# Designing an antibody Fv against Enterococcus Prp

The target was the ribosomal processing cysteine protease Prp from Enterococcus.

Target sequence: MIKATFKKNDDYFSSITMNGHAQFSEKGTDIVCAGVSALFITIINELSGEVGVTNSENGQTISFEPTRKNAILLTTLLHGLESIEMQYPENVCVEVIE

Starting Fv (heavy chain H: and light chain L:, each numbered sequentially): VH: DVQLQESGPSLVKPSQTLSLTCSVTGDSITSTLWSWIRKFPGNRLEYMGFVGYRGLAQYNPSLKSRISITRDTSKNQYYLDLNSVTTEDTATYYCANIFYDYWGQGTLVTVSA VL: DIVLTQSPATLSVTPGNSVSLSCRASQSVGNILHWYQQKSHESPRLLIKYASESMSGIPSRFSGSGSGTDFTLSINSVETEDFGMYFCQQRYQLPYTFGGGTKLEIK

In silico complex, binder last:
């Protein structure tokens, strides 16, 4: 399962953590992993300002400045991942924590 | 901590709309996806659909355009509307989360003239 | 739709004996197959997720096995509290489907 965790401070997302694998296909053609990765990479590459990357046993955490552009990008990422989860609830889990 | 409770009428006449409410406590309905399931007299279980983020829903194709699942985040409730019912819609109706580890107690709805 | 066929439809057992319940899928569901118990006048209870993972608080006498199309729920040394209906469910693809159930009853 891919788990995406958005950390919200006050009214802005401050980080996203990505962990796990979708396990949709045994033969390495995992359309769920591919869709999540394409969306994630596209959005992360558009972030403005200072961007931090931290790797841990809990996955990869991307931290970023709370700019208006970054807020729109993260809301877009959240809604895109939620749309994938609605099609594949057993393979993708999206969470917002504060 | 999460609890679900079905409510609504126990008797509905044929051709009417069956309307049920699921009240959720211990979690916000915005946090995940929420399902309706029914059990017919003969112990057959049927997945009906779920409502999720931004009020978007997925439905079992077997129910086609008869079904609507909606939510009200201010009341922490979600709803089932099943149109044009027949006696074949007599069942116990359950609400549950998307992983089916939390269920309501169920409510029997009888469709009879 | 993925059809789940449970057998037998009814299983009569003396407490203390062991039983196995079968669930067969019309196509592969990988390991995304779950088992539920439903006693009279109660809601379904999730026992086993992902074919073999026991839920917290489930007695160790319950175990699940299988993958793909053939799945088994085993109950070692059945107790009187175990009688009721048992259902399998696939959540591999929408629409989610349930098996027809196995009734476990006292012999």
């Amino acid at each position: 399962m891919i788990k995406a965790t958005f950390k919200k401070n006050d009214d802005y997302f401050s980080s996203i953590t990505m962990n796990g694998h979708a396990q949709f296909s045994e033969k390495g053609t995992d359309i769920v992993c591919a869709g999540v990765s394409a969306l994630f990479i596209t959005i992360i590459n558009e972030l403005s300002g200072e961007v931090g990357v931290t790797n841990s046993e809990n996955g990869q955490t991307i931290s970023f400045e709370p700019t208006r552009k970054n807020a729109i990008l993260l809301t877009t990422l959240l809604h895109g991942l939620e749309s994938i989860e609605m099609q594949y609830p057993e393979n993708v889990c999206v969470e917002v924590i504060e | 901590d999460v609890q679900l409770q079905e409510s609504g009428p126990s008797l509905v006449k044929p051709s009417q709309t069956l309307s049920l409410t699921c009240s959720v406590t211990g979690d916000s309905i915005t946090s995940t996806l929420w399902s309706w399931i029914r059990k017919f007299p003969g112990n057959r279980l049927e997945y009906m659909g779920f409502v999720g983020y931004r009020g978007l829903a997925q439905y079992n194709p077997s129910l086609k355009s008869r079904i609507s699942i909606t939510r009200d985040t201010s009341k922490n409730q979600y709803y089932l509307d099943l149109n044009s019912v027949t006696t074949e819609d007599t069942a116990t109706y359950y609400c549950a989360n998307i992983f089916y580890d939390y269920w309501g107690q169920g409510t029997l709805v009888t469709v009879s003239a | 739709d993925i059809v789940l066929t449970q057998s037998p439809a009814t299983l009569s057992v003396t407490p203390g004996n062991s039983v196995s319940l079968s669930c067969r899928a019309s196509q592969s569901v990988g390991n995304i197959l779950h088992w539920y118990q439903q006693k009279s006048h109660e809601s379904p209870r999730l026992l086993i997720k992902y074919a073999s993972e026991s839920m917290s608080g489930i007695p160790s006498r319950f175990s699940g096995s299988g993958s793909g199309t053939d799945f088994t729920l085993s109950i070692n040394s059945v107790e009187t509290e175990d009688f009721g209906m048992y259902f399998c469910q696939q959540r591999y693809q929408l629409p989610y489907t349930f098996g027809g159930g196995t009734k476990l009853e006292i012999k």

All structures and effects on binding described here are a model's predictions and were not measured.

## Round 1: H:G52M/L:Y92W

H:G52M/L:Y92W decreased predicted affinity sharply relative to the starting design. H:Gly52 in CDR-H2 had only grazed the target's Met86, as had L:Tyr92 in CDR-L3 its Phe24. With both enlarged, the Fv could not be placed reliably. Crowding was a plausible cause, but neither swap could be singled out.

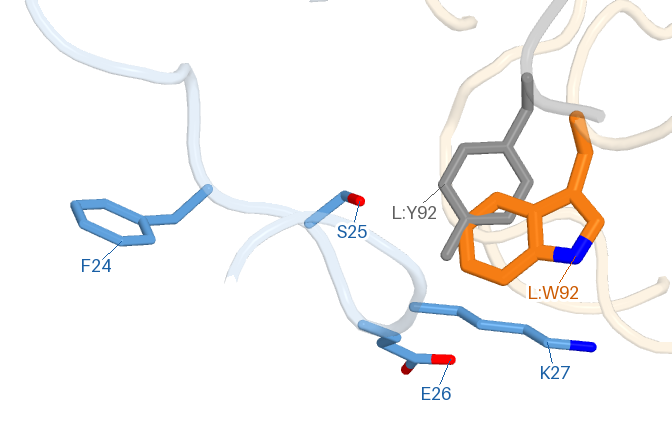
L:Y92W near target Phe24, Ser25, Glu26 and Lys27, with the old side chain gray, the new one orange and target residues blue. The close-ups each come from a single predicted structure, whose polar contacts are dashed; the text goes by what most predictions agree on, which may be fewer bonds.

## Round 2: H:R54E

With H:R54E, predicted affinity again decreased steeply. H:Arg54 in CDR-H2 had rested against His79 and formed a salt bridge with Glu82, both on a target helix. The variant had no dependable binding geometry, possibly because the new carboxylate was repelled by Glu82.

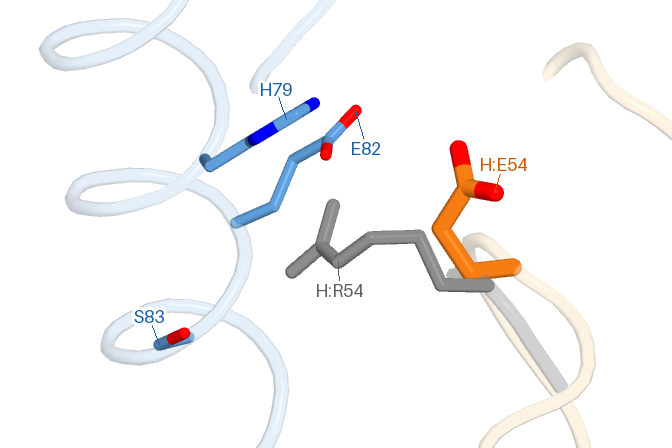
H:R54E with target His79, Glu82 and Ser83.

## Round 3: H:T30K/H:I98K

H:T30K/H:I98K increased predicted affinity and became the best design so far. H:Ile98 in CDR-H3 had simply leaned on the target's Pro89. H:Lys98 kept that contact, added a salt bridge to Glu85 and hydrogen-bonded to the backbone of Pro89 and Val92. Lysine suits such a site, with a hydrocarbon stem for packing and a charged tip for nearby oxygens.

H:Phe50 also reached Pro89, while H:Leu33 left Met86. Position H:30 in CDR-H1 made no lasting contact before or after. The visible gains thus centered on H:Lys98, although the swaps were not tested separately.

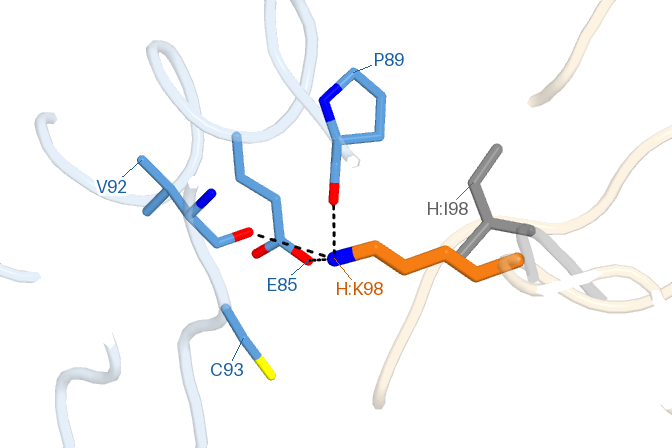
H:I98K with target Glu85, Pro89, Val92 and Cys93.

## Round 4: H:Q58S

Predicted affinity was essentially unchanged by H:Q58S, and the swap was not kept. H:Gln58 in CDR-H2 had brushed the target's Met86 and Gln87, and the shorter serine fell out of contact. That marginal touch apparently mattered little.

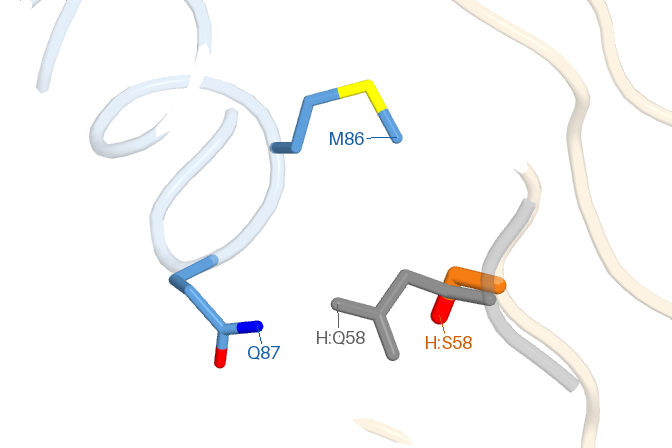
H:Q58S with target Met86 and Gln87.

## Round 5: H:F50A/L:L94W

A large decrease in predicted affinity followed H:F50A/L:L94W. H:Phe50 in CDR-H2 had covered the target's Met86 and Pro89, while L:Leu94 in CDR-L3 had just skimmed Met86 and Gln87. The variant's placement was uncertain. Removing the ring from a hydrophobic patch, adding a bulky indole beside it, or both could have been responsible.

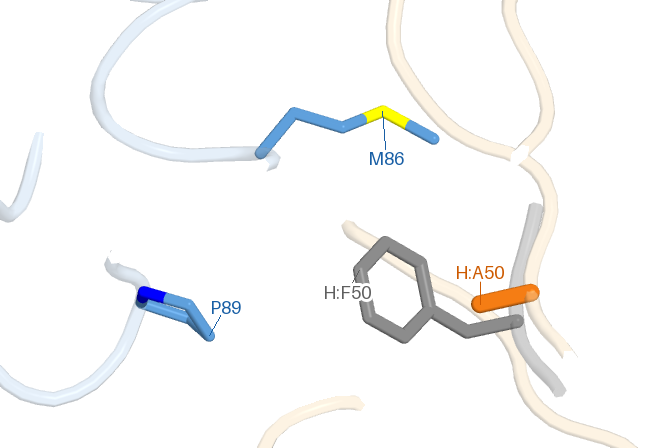
H:F50A with target Met86 and Pro89.

## Round 6: L:R91H

L:R91H decreased predicted affinity. L:Arg91 in CDR-L3 had lain against the target's loop residue Glu90 and formed a salt bridge with it. Histidine stayed in contact and offered a hydrogen bond instead, as did L:His34, but H:Leu33 and H:Phe50 both lost Pro89. The weaker charge pairing and altered packing may have outweighed new contacts with Glu85 and Met86.

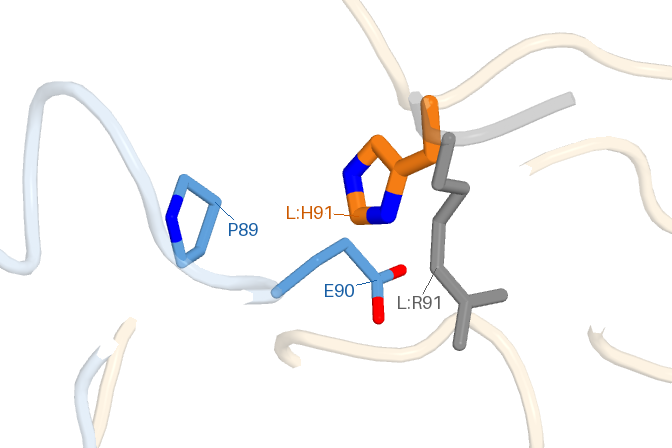
L:R91H with target Pro89 and Glu90.

## Round 7: H:R54S

Predicted affinity increased with H:R54S, which was carried forward. Serine gave up the salt bridge to the target's Glu82 but hydrogen-bonded to that residue through both side chain and backbone, while still touching His79.

The Fv also shifted. H:Ser31 formed a backbone-to-backbone hydrogen bond with Val96 on a target strand, and H:Leu33 traded Pro89 for Glu85 and Met86. H:Tyr53 lost its packing against Glu82 and its hydrogen bond to Glu85. The small serine probably allowed a closer fit that was worth more than the ion pair.

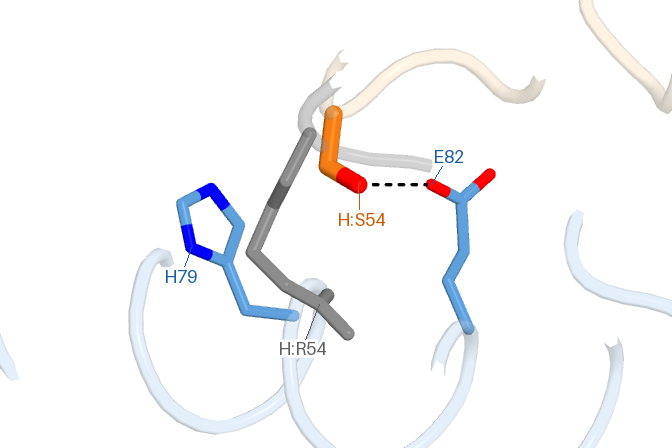
H:R54S with target His79 and Glu82, the old binder laid onto the new pose.

## Round 8: H:S54N

H:S54N brought a steep decrease in predicted affinity from the round 7 design. Asparagine held neither of serine's partners, the target's His79 and Glu82. The Fv moved, breaking the H:Ser31 bond to Val96, and H:Tyr53 left Lys8 for its earlier contacts with Glu82 and Glu85. Even a modestly larger polar side chain seemed not to fit.

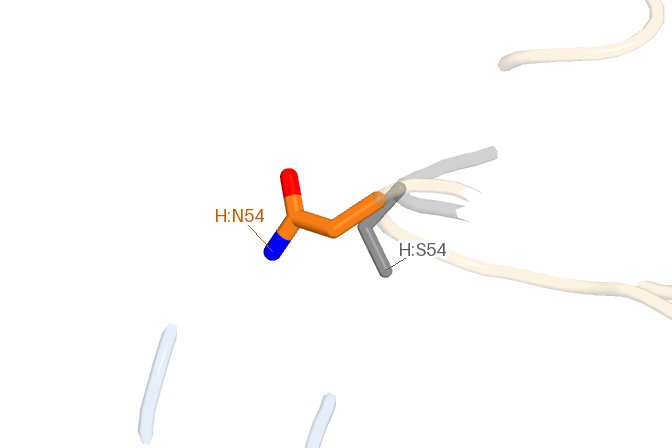
H:S54N, with the old binder laid onto the new pose and no target residue close enough to be drawn.

## Round 9: H:I29L/H:L56Y

The pair H:I29L/H:L56Y decreased predicted affinity greatly. H:Leu56 in CDR-H2 had nestled against the target's Glu82, Ser83 and Met86, whereas tyrosine only grazed the last two. In CDR-H1, H:Leu29 lost isoleucine's faint contact with Val96 and Ile97. The Fv shifted and the H:Ser31 bond to Val96 broke. A poorly fitting tyrosine or a reshaped CDR-H1 could have caused this.

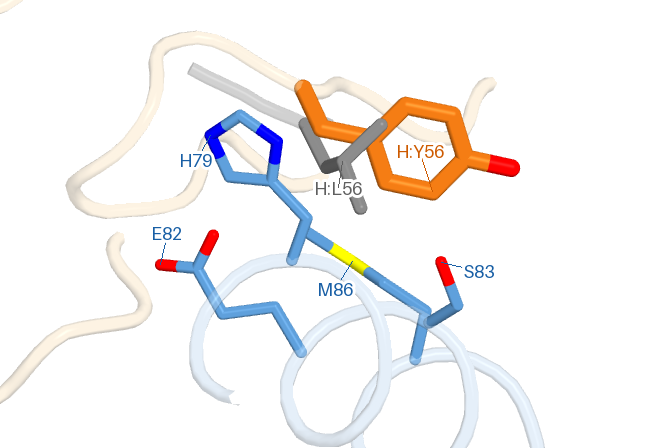
H:L56Y with target His79, Glu82, Ser83 and Met86.

## Round 10: H:T32I

H:T32I increased predicted affinity, giving a new best design so far. H:Thr32 in CDR-H1 had hardly reached the target's Val94 and Glu95, but isoleucine sat against Glu95. H:Lys30 now formed a salt bridge with that same glutamate, and H:Leu56 reached His79, although L:Arg91 lost its salt bridge to Glu90. The larger, still β-branched side chain may have seated the loop more firmly along the strand.

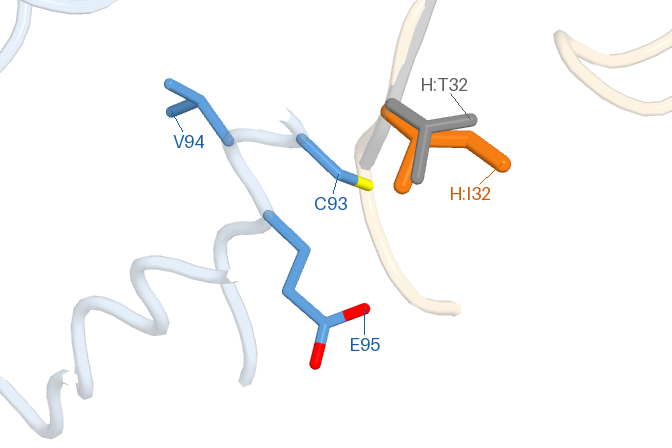
H:T32I with target Cys93, Val94 and Glu95.

## Round 11: H:K98R

Predicted affinity decreased with the conservative swap H:K98R. Arginine kept the salt bridge to the target's Glu85, the backbone bonds to Pro89 and Val92, and the contact with Cys93. However, it no longer packed against Pro89, and neighboring H:Phe99 came off Cys93. The broad guanidinium group presumably fitted less snugly than lysine's compact tip.

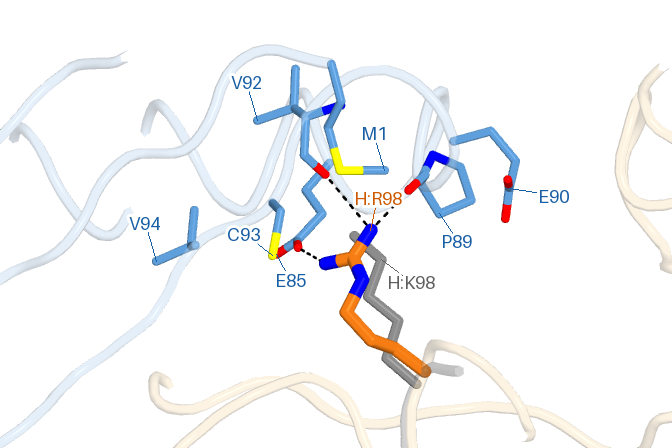
H:K98R with target Met1, Glu85, Pro89, Glu90, Val92, Cys93 and Val94.

## Round 12: H:S54R

Reverting with H:S54R decreased predicted affinity sharply. Arginine touched the target's His79 and restored the salt bridge to Glu82, replacing serine's hydrogen bonds. But the Fv shifted, H:Tyr53 returned to its earlier contacts, and H:Lys30 lost Glu95 and Ile97. This supported the idea that a small residue at H:54 let CDR-H1 engage the strand.

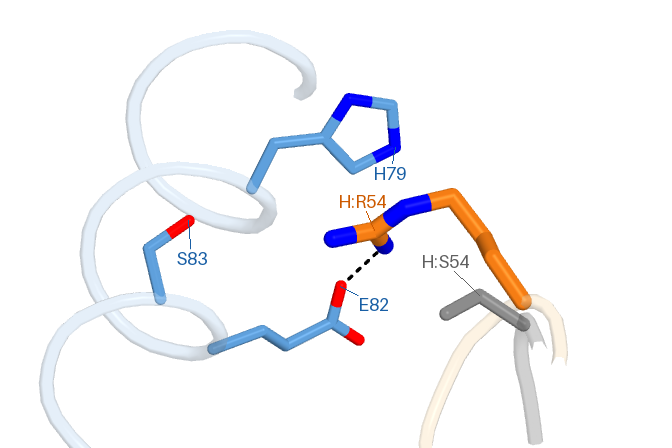
H:S54R with target His79, Glu82 and Ser83, the old binder laid onto the new pose.

## Round 13: L:I32K

L:I32K left predicted affinity about level and was not adopted. In CDR-L1, lysine lay against the target's Glu90 as isoleucine had, without forming a salt bridge. L:Tyr96 gained a hydrogen bond to Glu90, to no evident benefit.

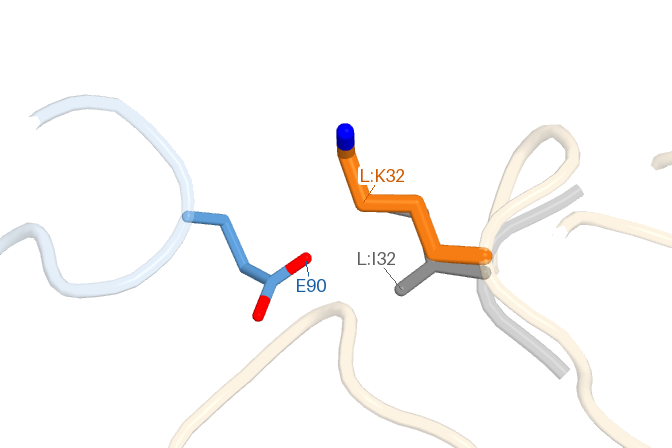
L:I32K with target Glu90.

## Round 14: L:L94I

L:L94I made no appreciable difference to predicted affinity, so leucine stayed. L:Leu94 by now rested on the target's Pro89, which its isomer only brushed. This CDR-L3 contact appeared to tolerate some loosening.

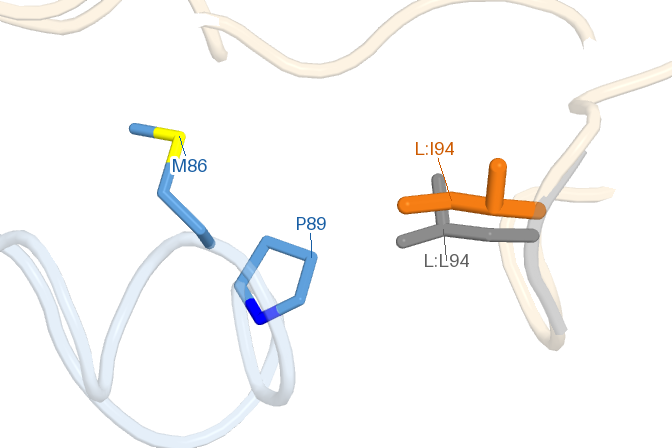
L:L94I with target Met86 and Pro89.

## Round 15: H:F99T

Predicted affinity decreased heavily with H:F99T. H:Phe99 in CDR-H3 had covered the target's Met1 and Cys93, sulfur-containing residues that suit an aromatic ring, and threonine held neither. H:Ile32 found new contacts, but the H:Lys30 salt bridge to Glu95 and the H:Ser31 bond to Val96 disappeared. The ring seemed to support the wider hold on the strand.

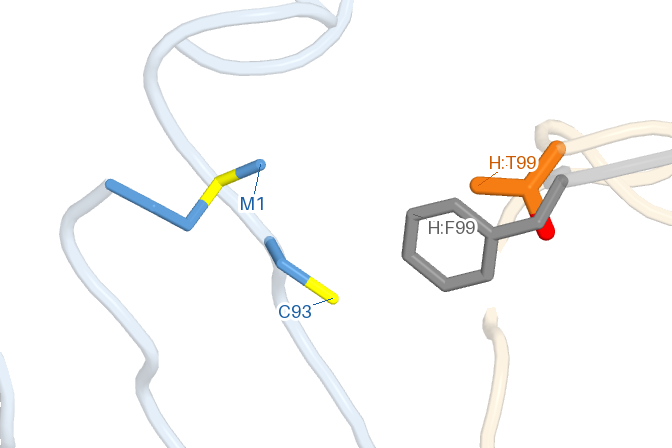
H:F99T with target Met1 and Cys93.

## Round 16: H:L56D/L:Y50S

H:L56D/L:Y50S caused a large decrease in predicted affinity. H:Leu56 had spanned the target's His79, Glu82, Ser83 and Met86. Aspartate hydrogen-bonded to His79 and kept Met86, but lost the others and put negative charge near Glu82. In CDR-L2, serine lost the hydrogen bond from L:Tyr50 to Glu90. Either swap could have been costly, and the return of the L:Arg91 salt bridge did not compensate.

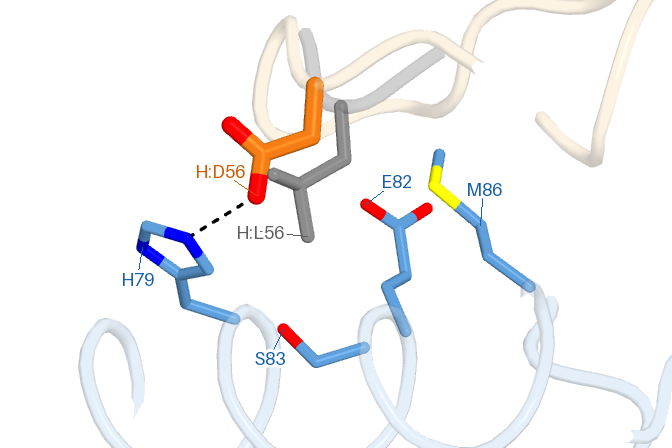
H:L56D with target His79, Glu82, Ser83 and Met86.

## Round 17: H:I32Y/H:G52N

With H:I32Y/H:G52N, predicted affinity decreased greatly. H:Tyr32 only skimmed the target's Val94 and Glu95, losing isoleucine's firmer contact. H:Asn52 pressed on Met86, which glycine had just grazed, but H:Leu33 lost Met86, and H:Tyr53 lost Phe13 and its backbone bond to Glu82. Added bulk at either position may have displaced these neighbors.

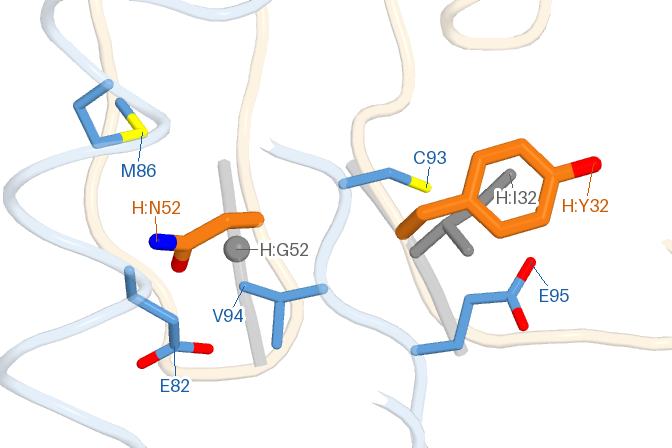
H:I32Y/H:G52N with target Glu82, Met86, Cys93, Val94 and Glu95.

## Round 18: H:F99P

H:F99P decreased predicted affinity steeply. Like threonine, proline lost the target's Met1 and Cys93, and the H:Ser31 bond to Val96 broke again, even as L:Arg91 regained Glu90. Proline may also have strained the loop, but the missing aromatic ring was the simpler explanation for both results.

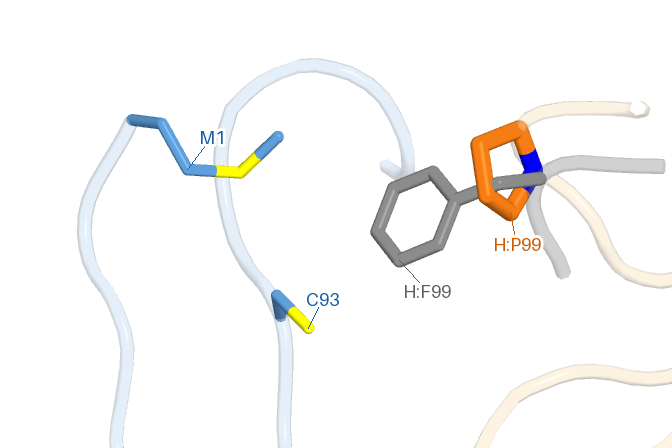
H:F99P with target Met1 and Cys93.

## Final design

The best design overall came from round 10. It carried H:T30K/H:T32I/H:R54S/H:I98K, had a confidently modelled interface and showed a large increase in predicted affinity over the start.

Final Fv: VH: DVQLQESGPSLVKPSQTLSLTCSVTGDSIKSILWSWIRKFPGNRLEYMGFVGYSGLAQYNPSLKSRISITRDTSKNQYYLDLNSVTTEDTATYYCANKFYDYWGQGTLVTVSA VL: DIVLTQSPATLSVTPGNSVSLSCRASQSVGNILHWYQQKSHESPRLLIKYASESMSGIPSRFSGSGSGTDFTLSINSVETEDFGMYFCQQRYQLPYTFGGGTKLEIK

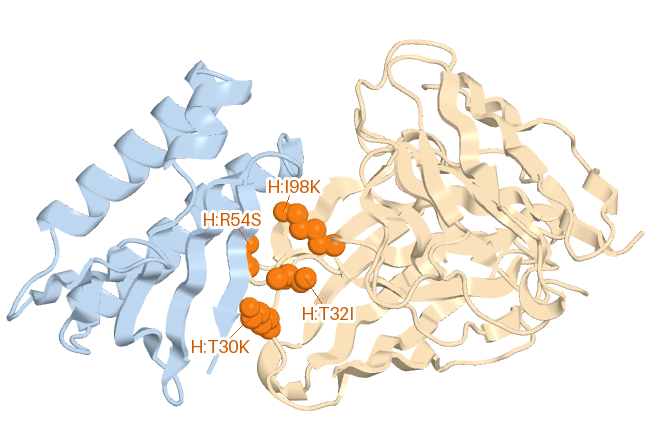
The final complex, with the target pale blue, the binder pale orange and side chains that differ from the start as orange spheres.

## What the predictions favored

The heavy chain carried most of the interface. Against the target's helix, the predictions favored a small hydrogen-bonding serine at H:54, facing Glu82. H:Leu33, H:Phe50 and H:Leu56 surrounded Met86 with hydrophobic side chains, while H:Tyr53 lay against Phe13, Leu78 and Val96.

In CDR-H3, they favored lysine at H:98, linking the target's Glu85 to the backbone of Pro89 and Val92, and phenylalanine at H:99 over Met1 and Cys93. Along the strand, isoleucine was preferred at H:32, with H:Lys30 pairing with Glu95 despite nearby Lys3. The backbone bond from H:Ser31 to Val96 vanished in several of the largest predicted decreases. The light chain met Pro89 and Glu90 and tolerated the swaps tried singly at L:32 and L:94.

The predictions argued against larger or acidic residues at H:54, arginine at H:98, removing the ring at H:99 and histidine at L:91. Replacing H:Phe50, H:Gly52 or H:Leu56 also looked risky, though these were changed only in paired swaps. An individual salt bridge appeared to matter less than a fit that engaged the helix and strand together.